Student: What does the starting design look like, and how does it sit on its target, a DUF1380 domain-containing protein from Enterobacterales?

Target: MYGTRQHVCAQLEEGFSADTPLALLIWSTDDMAAFAEGWDLSLNDEEVQAVLAKIGAIDDHHLNGVGAELAGNLLNEVKDELHQVTLPASLLTRVVTLAEQAIWPKEWQSRDENREIPEGMQHKLNDLIQIRKLLQY

Starting binder: SEVFVYDLGKRYLLLYRDNDSNSLYGFFFTKDGKFLKAKDRDYNEFELDAEDKELLEEVVEAFLNR

Folding the sequences together gives this model.
Amino acid sequence: MYGTRQHVCAQLEEGFSADTPLALLIWSTDDMAAFAEGWDLSLNDEEVQAVLAKIGAIDDHHLNGVGAELAGNLLNEVKDELHQVTLPASLLTRVVTLAEQAIWPKEWQSRDENREIPEGMQHKLNDLIQIRKLLQY
Amino acid sequence: SEVFVYDLGKRYLLLYRDNDSNSLYGFFFTKDGKFLKAKDRDYNEFELDAEDKELLEEVVEAFLNR
């Protein structure tokens, strides 16, 4: 549930009788801004609204709550969505190729020696795969 | 297509990337430059005929002598 105080109150009145006991967990704009400052992040108004909307869209938050880890993940997701860059595909291809050249010897050596690929290296490989998919176009 | 040759210490690795298909193949060689094995991107081994092995050994030798 996400919206103005007036909108949220109207939804509660539609969904519940006056005598129905409720327990509510509320994230306000001030709560979100204060939380983000604890993570050394500064949010503008658009970013705050986007994070609150994502919290309100969680289907099972009433079962699990919205804790610091989930809120932090949503903050990072919003920052990524709203702070994108545009660059030439040829420039990105050159950068990706250099990154692949740096990672491949360690990856292939680990596999040849029957060692597991470290989690941090697997994340880097997954990022490069995603970028290569974008560059196909 | 792109070719990359790496010294892994105990072995040489040649990576071949087909830019058209985005396929990646790895070929391992002894420190003497003799072919050991071929692996695809998922690290499944596959066979090469003798002509291809000899060609890859020539590529590795040329790269190491540049």
């Amino acid at each position: 549930m996400y919206g103005t105080r007036q909108h949220v109150c109207a939804q509660l009145e539609e969904g519940f009788s006056a005598d129905t006991p409720l327990a509510l967990l509320i994230w306000s704009t001030d709560d979100m801004a204060a939380f983000a400052e604890g993570w050394d992040l500064s949010l503008n108004d658009e970013e705050v609204q986007a994070v609150l909307a994502k919290i309100g869209a969680i289907d099972d938050h009433h079962l699990n709550g919205v804790g610091a880890e989930l809120a932090g993940n949503l903050l990072n997701e919003v920052k990524d969505e709203l702070h994108q860059v545009t660059l030439p595909a040829s420039l990105l291809t050159r950068v990706v190729t250099l990154a692949e050249q740096a990672i491949w010897p360690k990856e292939w050596q680990s596999r040849d020696e029957n060692r597991e690929i470290p989690e941090g290296m697997q994340h880097k490989l997954n990022d490069l795969i995603q970028i290569r998919k974008l560059l196909q176009y | 297509s792109e070719v990359f040759v790496y010294d892994l210490g105990k072995r040489y690795l040649l990576l071949y990337r087909d830019n058209d298909s985005n396929s990646l193949y790895g070929f391992f060689f002894t420190k003497d430059g003799k072919f050991l094995k071929a692996k695809d991107r998922d690290y499944n081994e596959f066979e090469l005929d003798a002509e291809d092995k000899e060609l890859l050994e020539e590529v590795v030798e040329a790269f190491l002598n540049r």

Tutor: Every structure and outcome we discuss is computed rather than measured. The binder has 66 residues, so any higher residue number belongs to the target. It lays a sheet of strands against a helical surface. Binder Phe4, Leu13, Leu15, Leu24 and Phe28 gather around target Trp104 and Trp108, while Tyr6 and Leu8 cover Pro105. Binder Arg11 and Lys37 form salt bridges with Asp112, Tyr43 hydrogen-bonds to it, and Arg17 pairs with Glu100.

Student: The first step puts phenylalanine in place of Tyr6, lysine in place of Asn19 and isoleucine in place of Asn22. Does binding go down?

Tutor: No, predicted binding goes up, and this becomes the current lead. On the first strand, position 6 loses its hydrogen bond to the backbone of target Gln101, but the ring now rests against Gln101 and Trp104 as well as Pro105. Binder Phe4 also reaches Thr97. In the loop, position 19 still has no lasting contact and position 22 only grazes Gln136. A nonpolar ring may suit this patch, though the swaps share the credit.

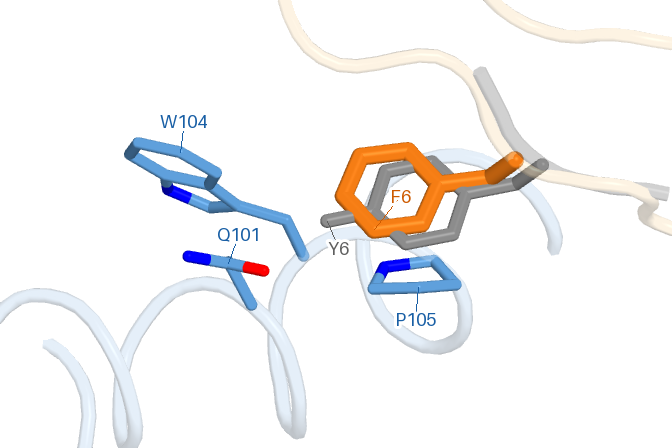
Phenylalanine in place of binder Tyr6, with the old side chain gray, the new one orange, and target Gln101, Trp104 and Pro105 blue. Here and below, any dashes link polar atoms that lie close in one sampled model; a bond that most other predictions lack is treated as absent in the text.

Student: Does threonine in place of Asp40 push affinity up or down?

Tutor: Neither direction, the prediction suggests. Both residues only brush target Trp108 from a loop, so the negative charge seems dispensable. The current lead keeps Asp40.

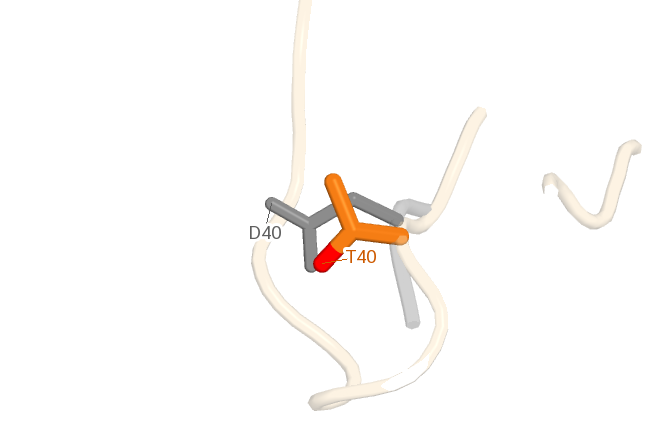
Threonine in place of binder Asp40, with no target residue near enough to draw.

Student: Would you keep or drop a variant with isoleucine in place of Val3 and threonine in place of Asp40?

Tutor: Either way; predicted binding hardly shifts, and the current lead stays. Position 3, on the first strand, makes no lasting target contact with either side chain, and Thr40 again just skims Trp108.

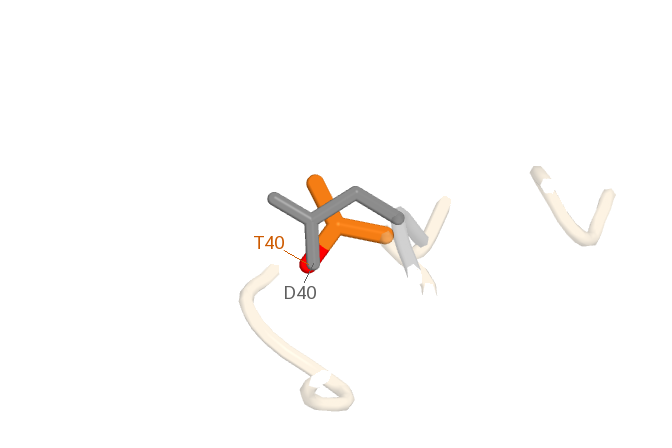
Threonine in place of binder Asp40, with no target residue in drawing range.

Student: With glycine in place of Phe6 and alanine in place of Leu24, does binding go down?

Tutor: Yes, predicted binding falls sharply, and the variant has no reliable placement on the target. Phe6 covers target Gln101, Trp104 and Pro105, and Leu24, on the third strand, meets both tryptophans. Trimming both probably hollows out the nonpolar interface, though their effects cannot be separated.

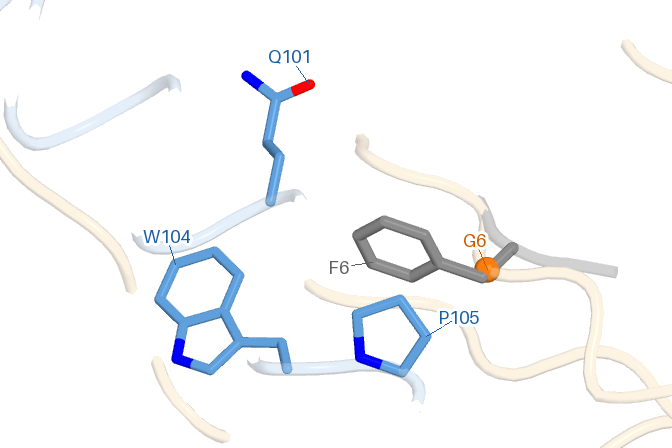
Glycine in place of binder Phe6, laid onto the earlier design's pose beside target Gln101, Trp104 and Pro105.

Student: What is your view of threonine in place of Ser21: affinity up or down?

Tutor: Neither, as modelled. This loop position holds no steady contact before or after, so the added methyl group apparently finds nothing to do. The swap is left behind.

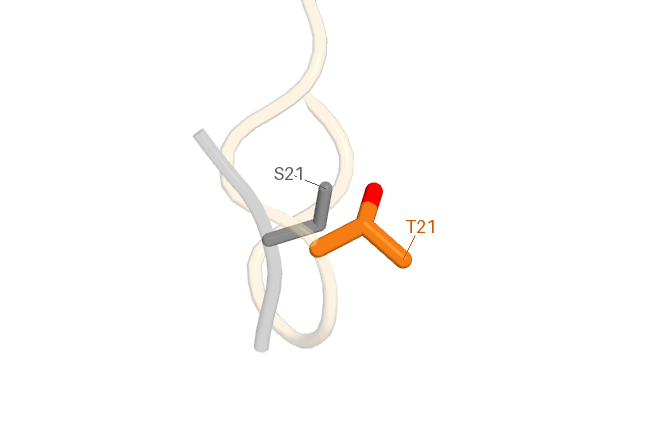
Threonine in place of binder Ser21, with no target residue close enough to show.

Student: Would you keep or drop tyrosine in place of Leu15?

Tutor: Drop it; predicted binding suffers badly. Leu15 sits on the second strand against target Trp104 and Trp108, and with tyrosine no convincing complex emerges. A longer, rigid ring tipped with a hydroxyl probably cannot fit where leucine does.

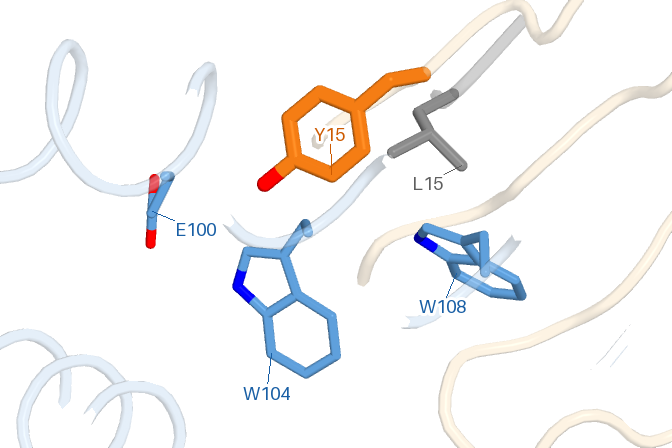
Tyrosine in place of binder Leu15, with target Glu100, Trp104 and Trp108.

Student: Next come valine in place of Phe4, tyrosine in place of Leu24 and isoleucine in place of Arg41. Does binding go down?

Tutor: Yes, it is predicted to go down, so none is kept. Val4 only grazes target Gln101, whereas Phe4 lies against Thr97, Gln101 and Trp104. Tyr24 keeps Trp104 and gains a hydrogen bond to Glu100, but leaves Trp108. In the loop, Ile41 touches Trp104 while giving up a salt bridge to Glu107 and a backbone hydrogen bond to Arg111. Binder Glu2 also comes near the like-charged Glu100. The new contacts apparently fail to repay the losses, but no single swap can be blamed.

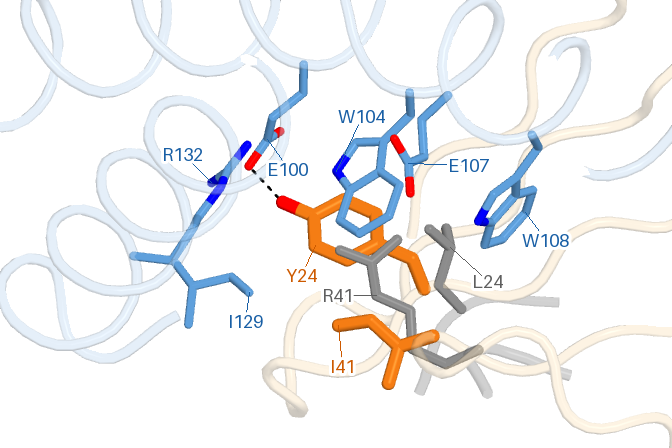
Tyrosine in place of binder Leu24 and isoleucine in place of Arg41, with target residues including Glu100, Trp104, Glu107 and Trp108.

Student: Does glutamate in place of Asp40 move affinity up or down?

Tutor: Far down, in the prediction, with no dependable bound arrangement. Asp40 only brushes target Trp108, so its contacts do not explain this. Since the charge is unchanged and threonine is tolerated, the extra length may be the trouble.

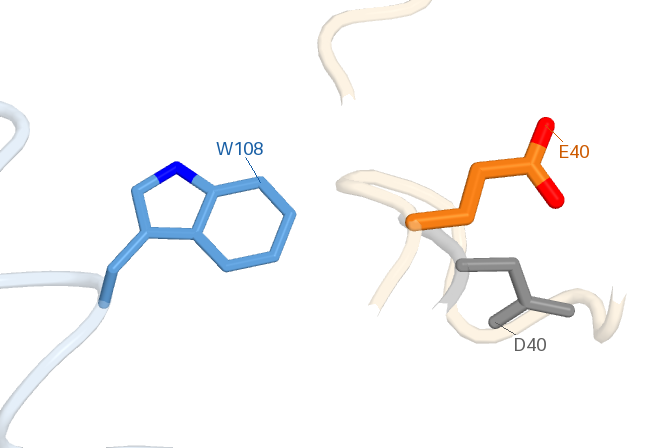
Glutamate in place of binder Asp40, beside target Trp108.

Student: Keep or drop serine in place of Leu8 together with tryptophan in place of Gly26?

Tutor: Drop them; expected binding is much weaker, and the binder's placement becomes uncertain. Leu8 reaches from a loop onto target Pro105 and Gln109, and serine offers much less nonpolar surface. Gly26, on the third strand, lies just within reach of Trp108, where a bulky ring might collide. Either swap could be responsible.

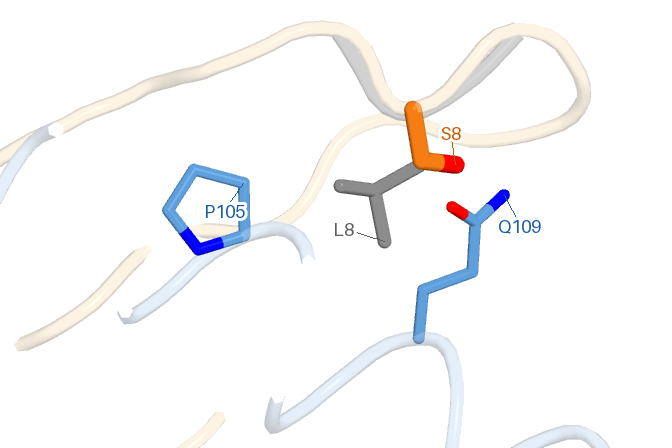
Serine in place of binder Leu8, laid onto the earlier design's pose beside target Pro105 and Gln109.

Student: After histidine in place of Leu13 and arginine in place of Tyr25, does binding fall?

Tutor: Yes, steeply, according to the prediction, which finds no trustworthy pose. Leu13, on the second strand, presses against target Trp108, while Tyr25, on the third, scarcely meets it. Polar histidine may cover that ring poorly, or arginine may unsettle the sheet.

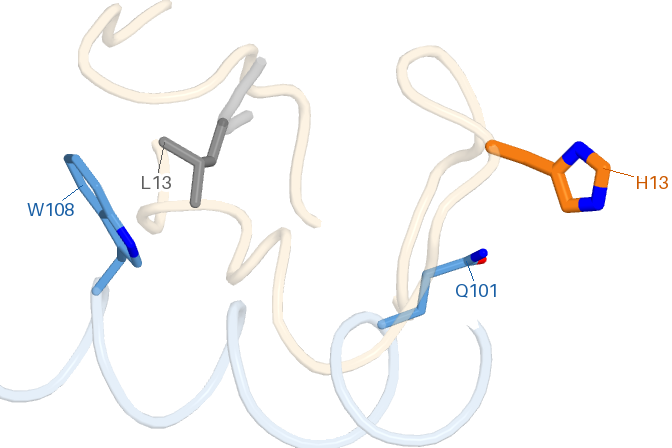
Histidine in place of binder Leu13, laid onto the earlier design's pose beside target Gln101 and Trp108.

Student: Which way does lysine in place of Gly26 push affinity?

Tutor: Down, by a large predicted margin, and no credible complex forms. Here the glycine swap stands alone. Having no side chain probably leaves room for target Trp108, which would also fit the result for the variant carrying tryptophan here.

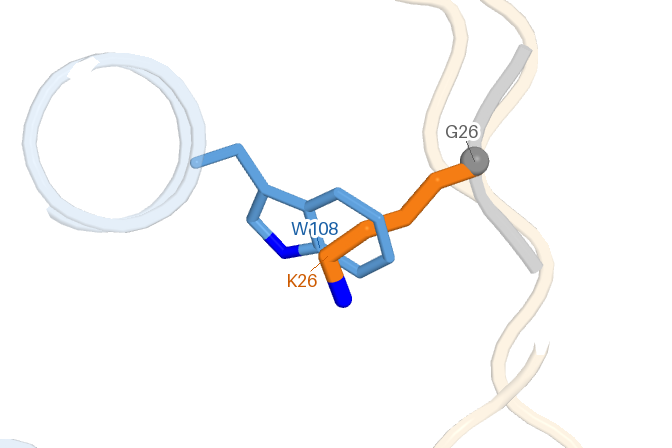
Lysine in place of binder Gly26, laid onto the earlier design's pose beside target Trp108.

Student: Would you keep histidine in place of Lys37, or drop it?

Tutor: Either way; modelled binding stays about level, and the current lead retains lysine. On the fourth strand, the salt bridge to target Asp112 becomes a hydrogen bond, while binder Arg41 comes near the like-charged Arg111. A polar partner for Asp112 seems sufficient here.

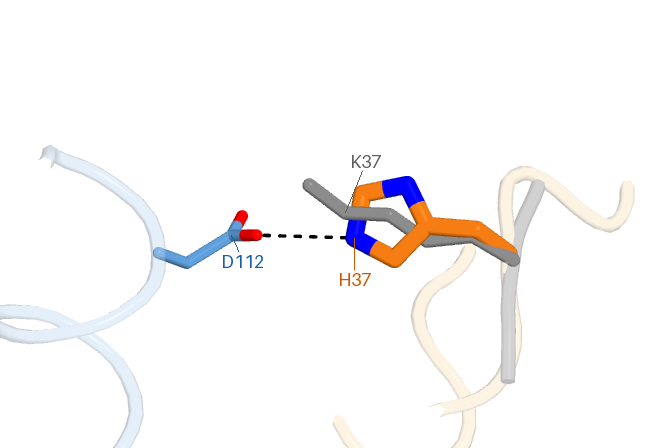
Histidine in place of binder Lys37, beside target Asp112.

Student: With serine in place of Phe28, does binding go down?

Tutor: Yes, computed binding drops a long way, leaving no reliable pose. Phe28 extends from the third strand over target Trp108 and Asp112. Small, polar serine presumably cannot replace that broad cover.

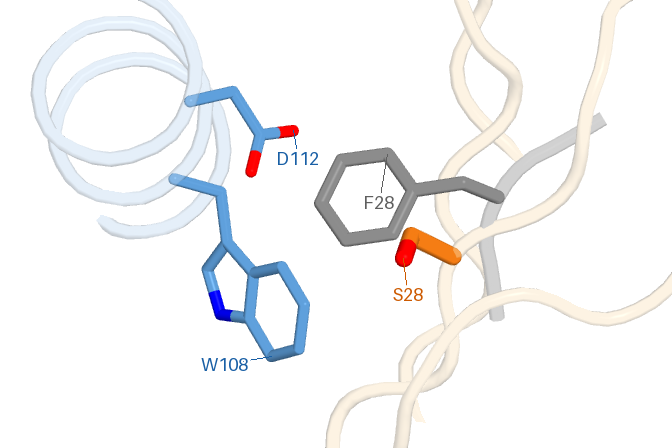
Serine in place of binder Phe28, with target Trp108 and Asp112.

Student: How about isoleucine in place of Arg17 and methionine in place of Arg41: up or down?

Tutor: Down, and the predicted loss is large. Position 17, on the second strand, still touches target Trp104, and position 41 keeps its backbone hydrogen bond to Arg111. But their salt bridges to Glu100 and Glu107 vanish, and binder Phe4 leaves Thr97. Losing both charges may cost more than is gained by easing the repulsion between binder Arg17 and target Arg132.

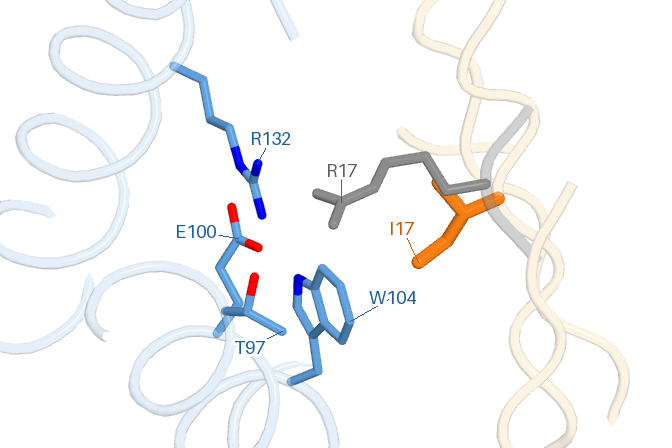
Isoleucine in place of binder Arg17, with target Thr97, Glu100, Trp104 and Arg132.

Student: Would you keep or drop serine in place of Phe4 along with serine in place of Asp20?

Tutor: Keep them; predicted binding improves, making this the current lead. Ser4 trades the ring's packing for a hydrogen bond to target Gln101. Position 20, previously without steady contact, grazes Tyr137, and nearby binder Ile22 settles against Lys133. Meanwhile Phe6 loses Trp104, and Arg17 loses its bridge to Glu100. A small polar residue may suit the glutamine and let the binder shift, but neither swap is tested alone.

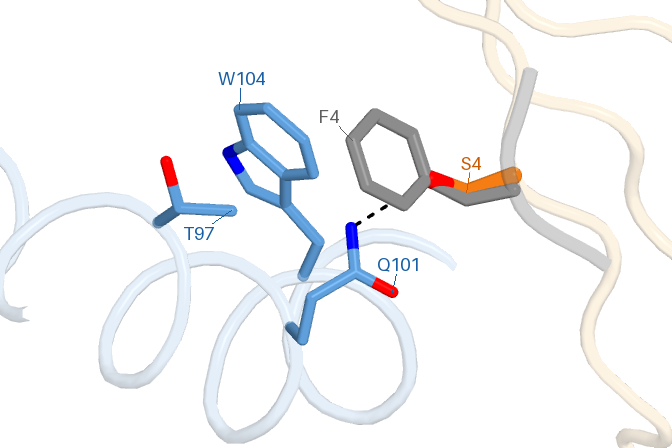
Serine in place of binder Phe4, with target Thr97, Gln101 and Trp104.

Student: With threonine in place of both Ser21 and Asp40, does binding now go down?

Tutor: Yes, it goes down in the prediction, so the current lead stands. Ser21 now brushes target Tyr137; Thr21 does not, and Ile22 comes off Lys133. Position 40 still skims Trp108, and binder Arg17 and Arg41 regain bridges to Glu100 and Glu107. Each swap is neutral alone on the earlier lead, so perhaps the loop around position 21 is more sensitive once it touches the target.

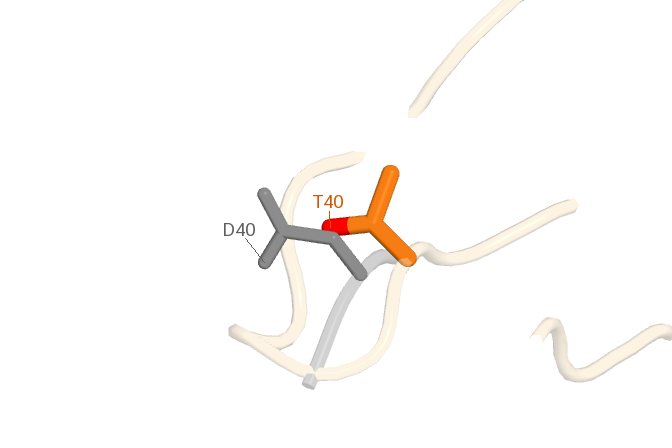
Threonine in place of binder Asp40, with no target residue near enough to appear.

Student: Does proline in place of Tyr43 push affinity up or down?

Tutor: Up, as predicted, and this becomes the current lead. Tyr43 lies against target Trp108, Arg111 and Asp112 and hydrogen-bonds to Asp112, whereas proline merely grazes Arg111. Elsewhere, binder Phe6 regains Trp104, Arg11 presses against Asp112, and Lys37 bonds to that aspartate's backbone, although Leu8 and Lys39 lose packing on Gln109 and Trp108 respectively. Proline's own contacts do not explain the gain; it may stiffen the loop or let its neighbours settle.

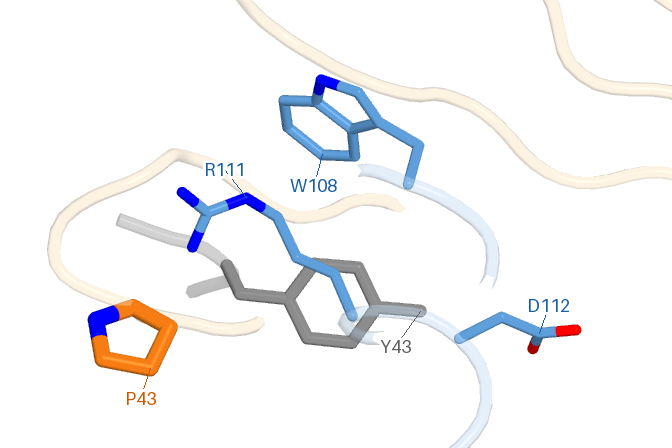
Proline in place of binder Tyr43, with target Trp108, Arg111 and Asp112.

Student: Which design is best overall?

Tutor: The one carrying Ser4, Phe6, Lys19, Ser20, Ile22 and Pro43. Its predicted binding is far better than the starting design's, and its interface is modelled with confidence.

Final binder: SEVSVFDLGKRYLLLYRDKSSISLYGFFFTKDGKFLKAKDRDPNEFELDAEDKELLEEVVEAFLNR

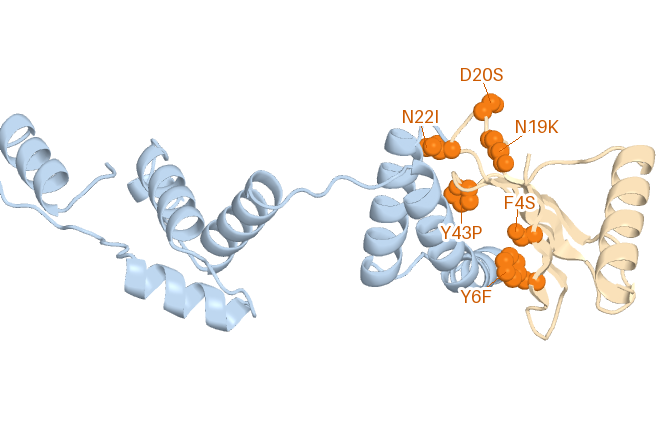
The whole final complex, with the target pale blue, the binder pale orange and the side chains that differ from the start as orange spheres.

Student: So what does this target want from a binder?

Tutor: The predictions favor a fitted nonpolar face around target Trp104, Pro105 and Trp108, built from binder Phe6, Leu8, Leu13, Leu15, Leu24 and Phe28, with Gly26 apparently leaving room. Single swaps support positions 15, 26 and 28 most directly.

Around that face, they favor polar partners: binder Ser4 for target Gln101, Arg11 and either lysine or histidine at 37 for Asp112, and Arg41 for Glu107. In the loops, the best design rests Ile22 against target Ile129, Lys133 and Tyr137, and has proline at 43.

They argue against shrinking the central side chains or making them polar, adding bulk at 15 or 26, putting glutamate at 40, and removing Arg17 and Arg41 together. They also caution against assuming that swaps neutral on one lead stay neutral when combined on another.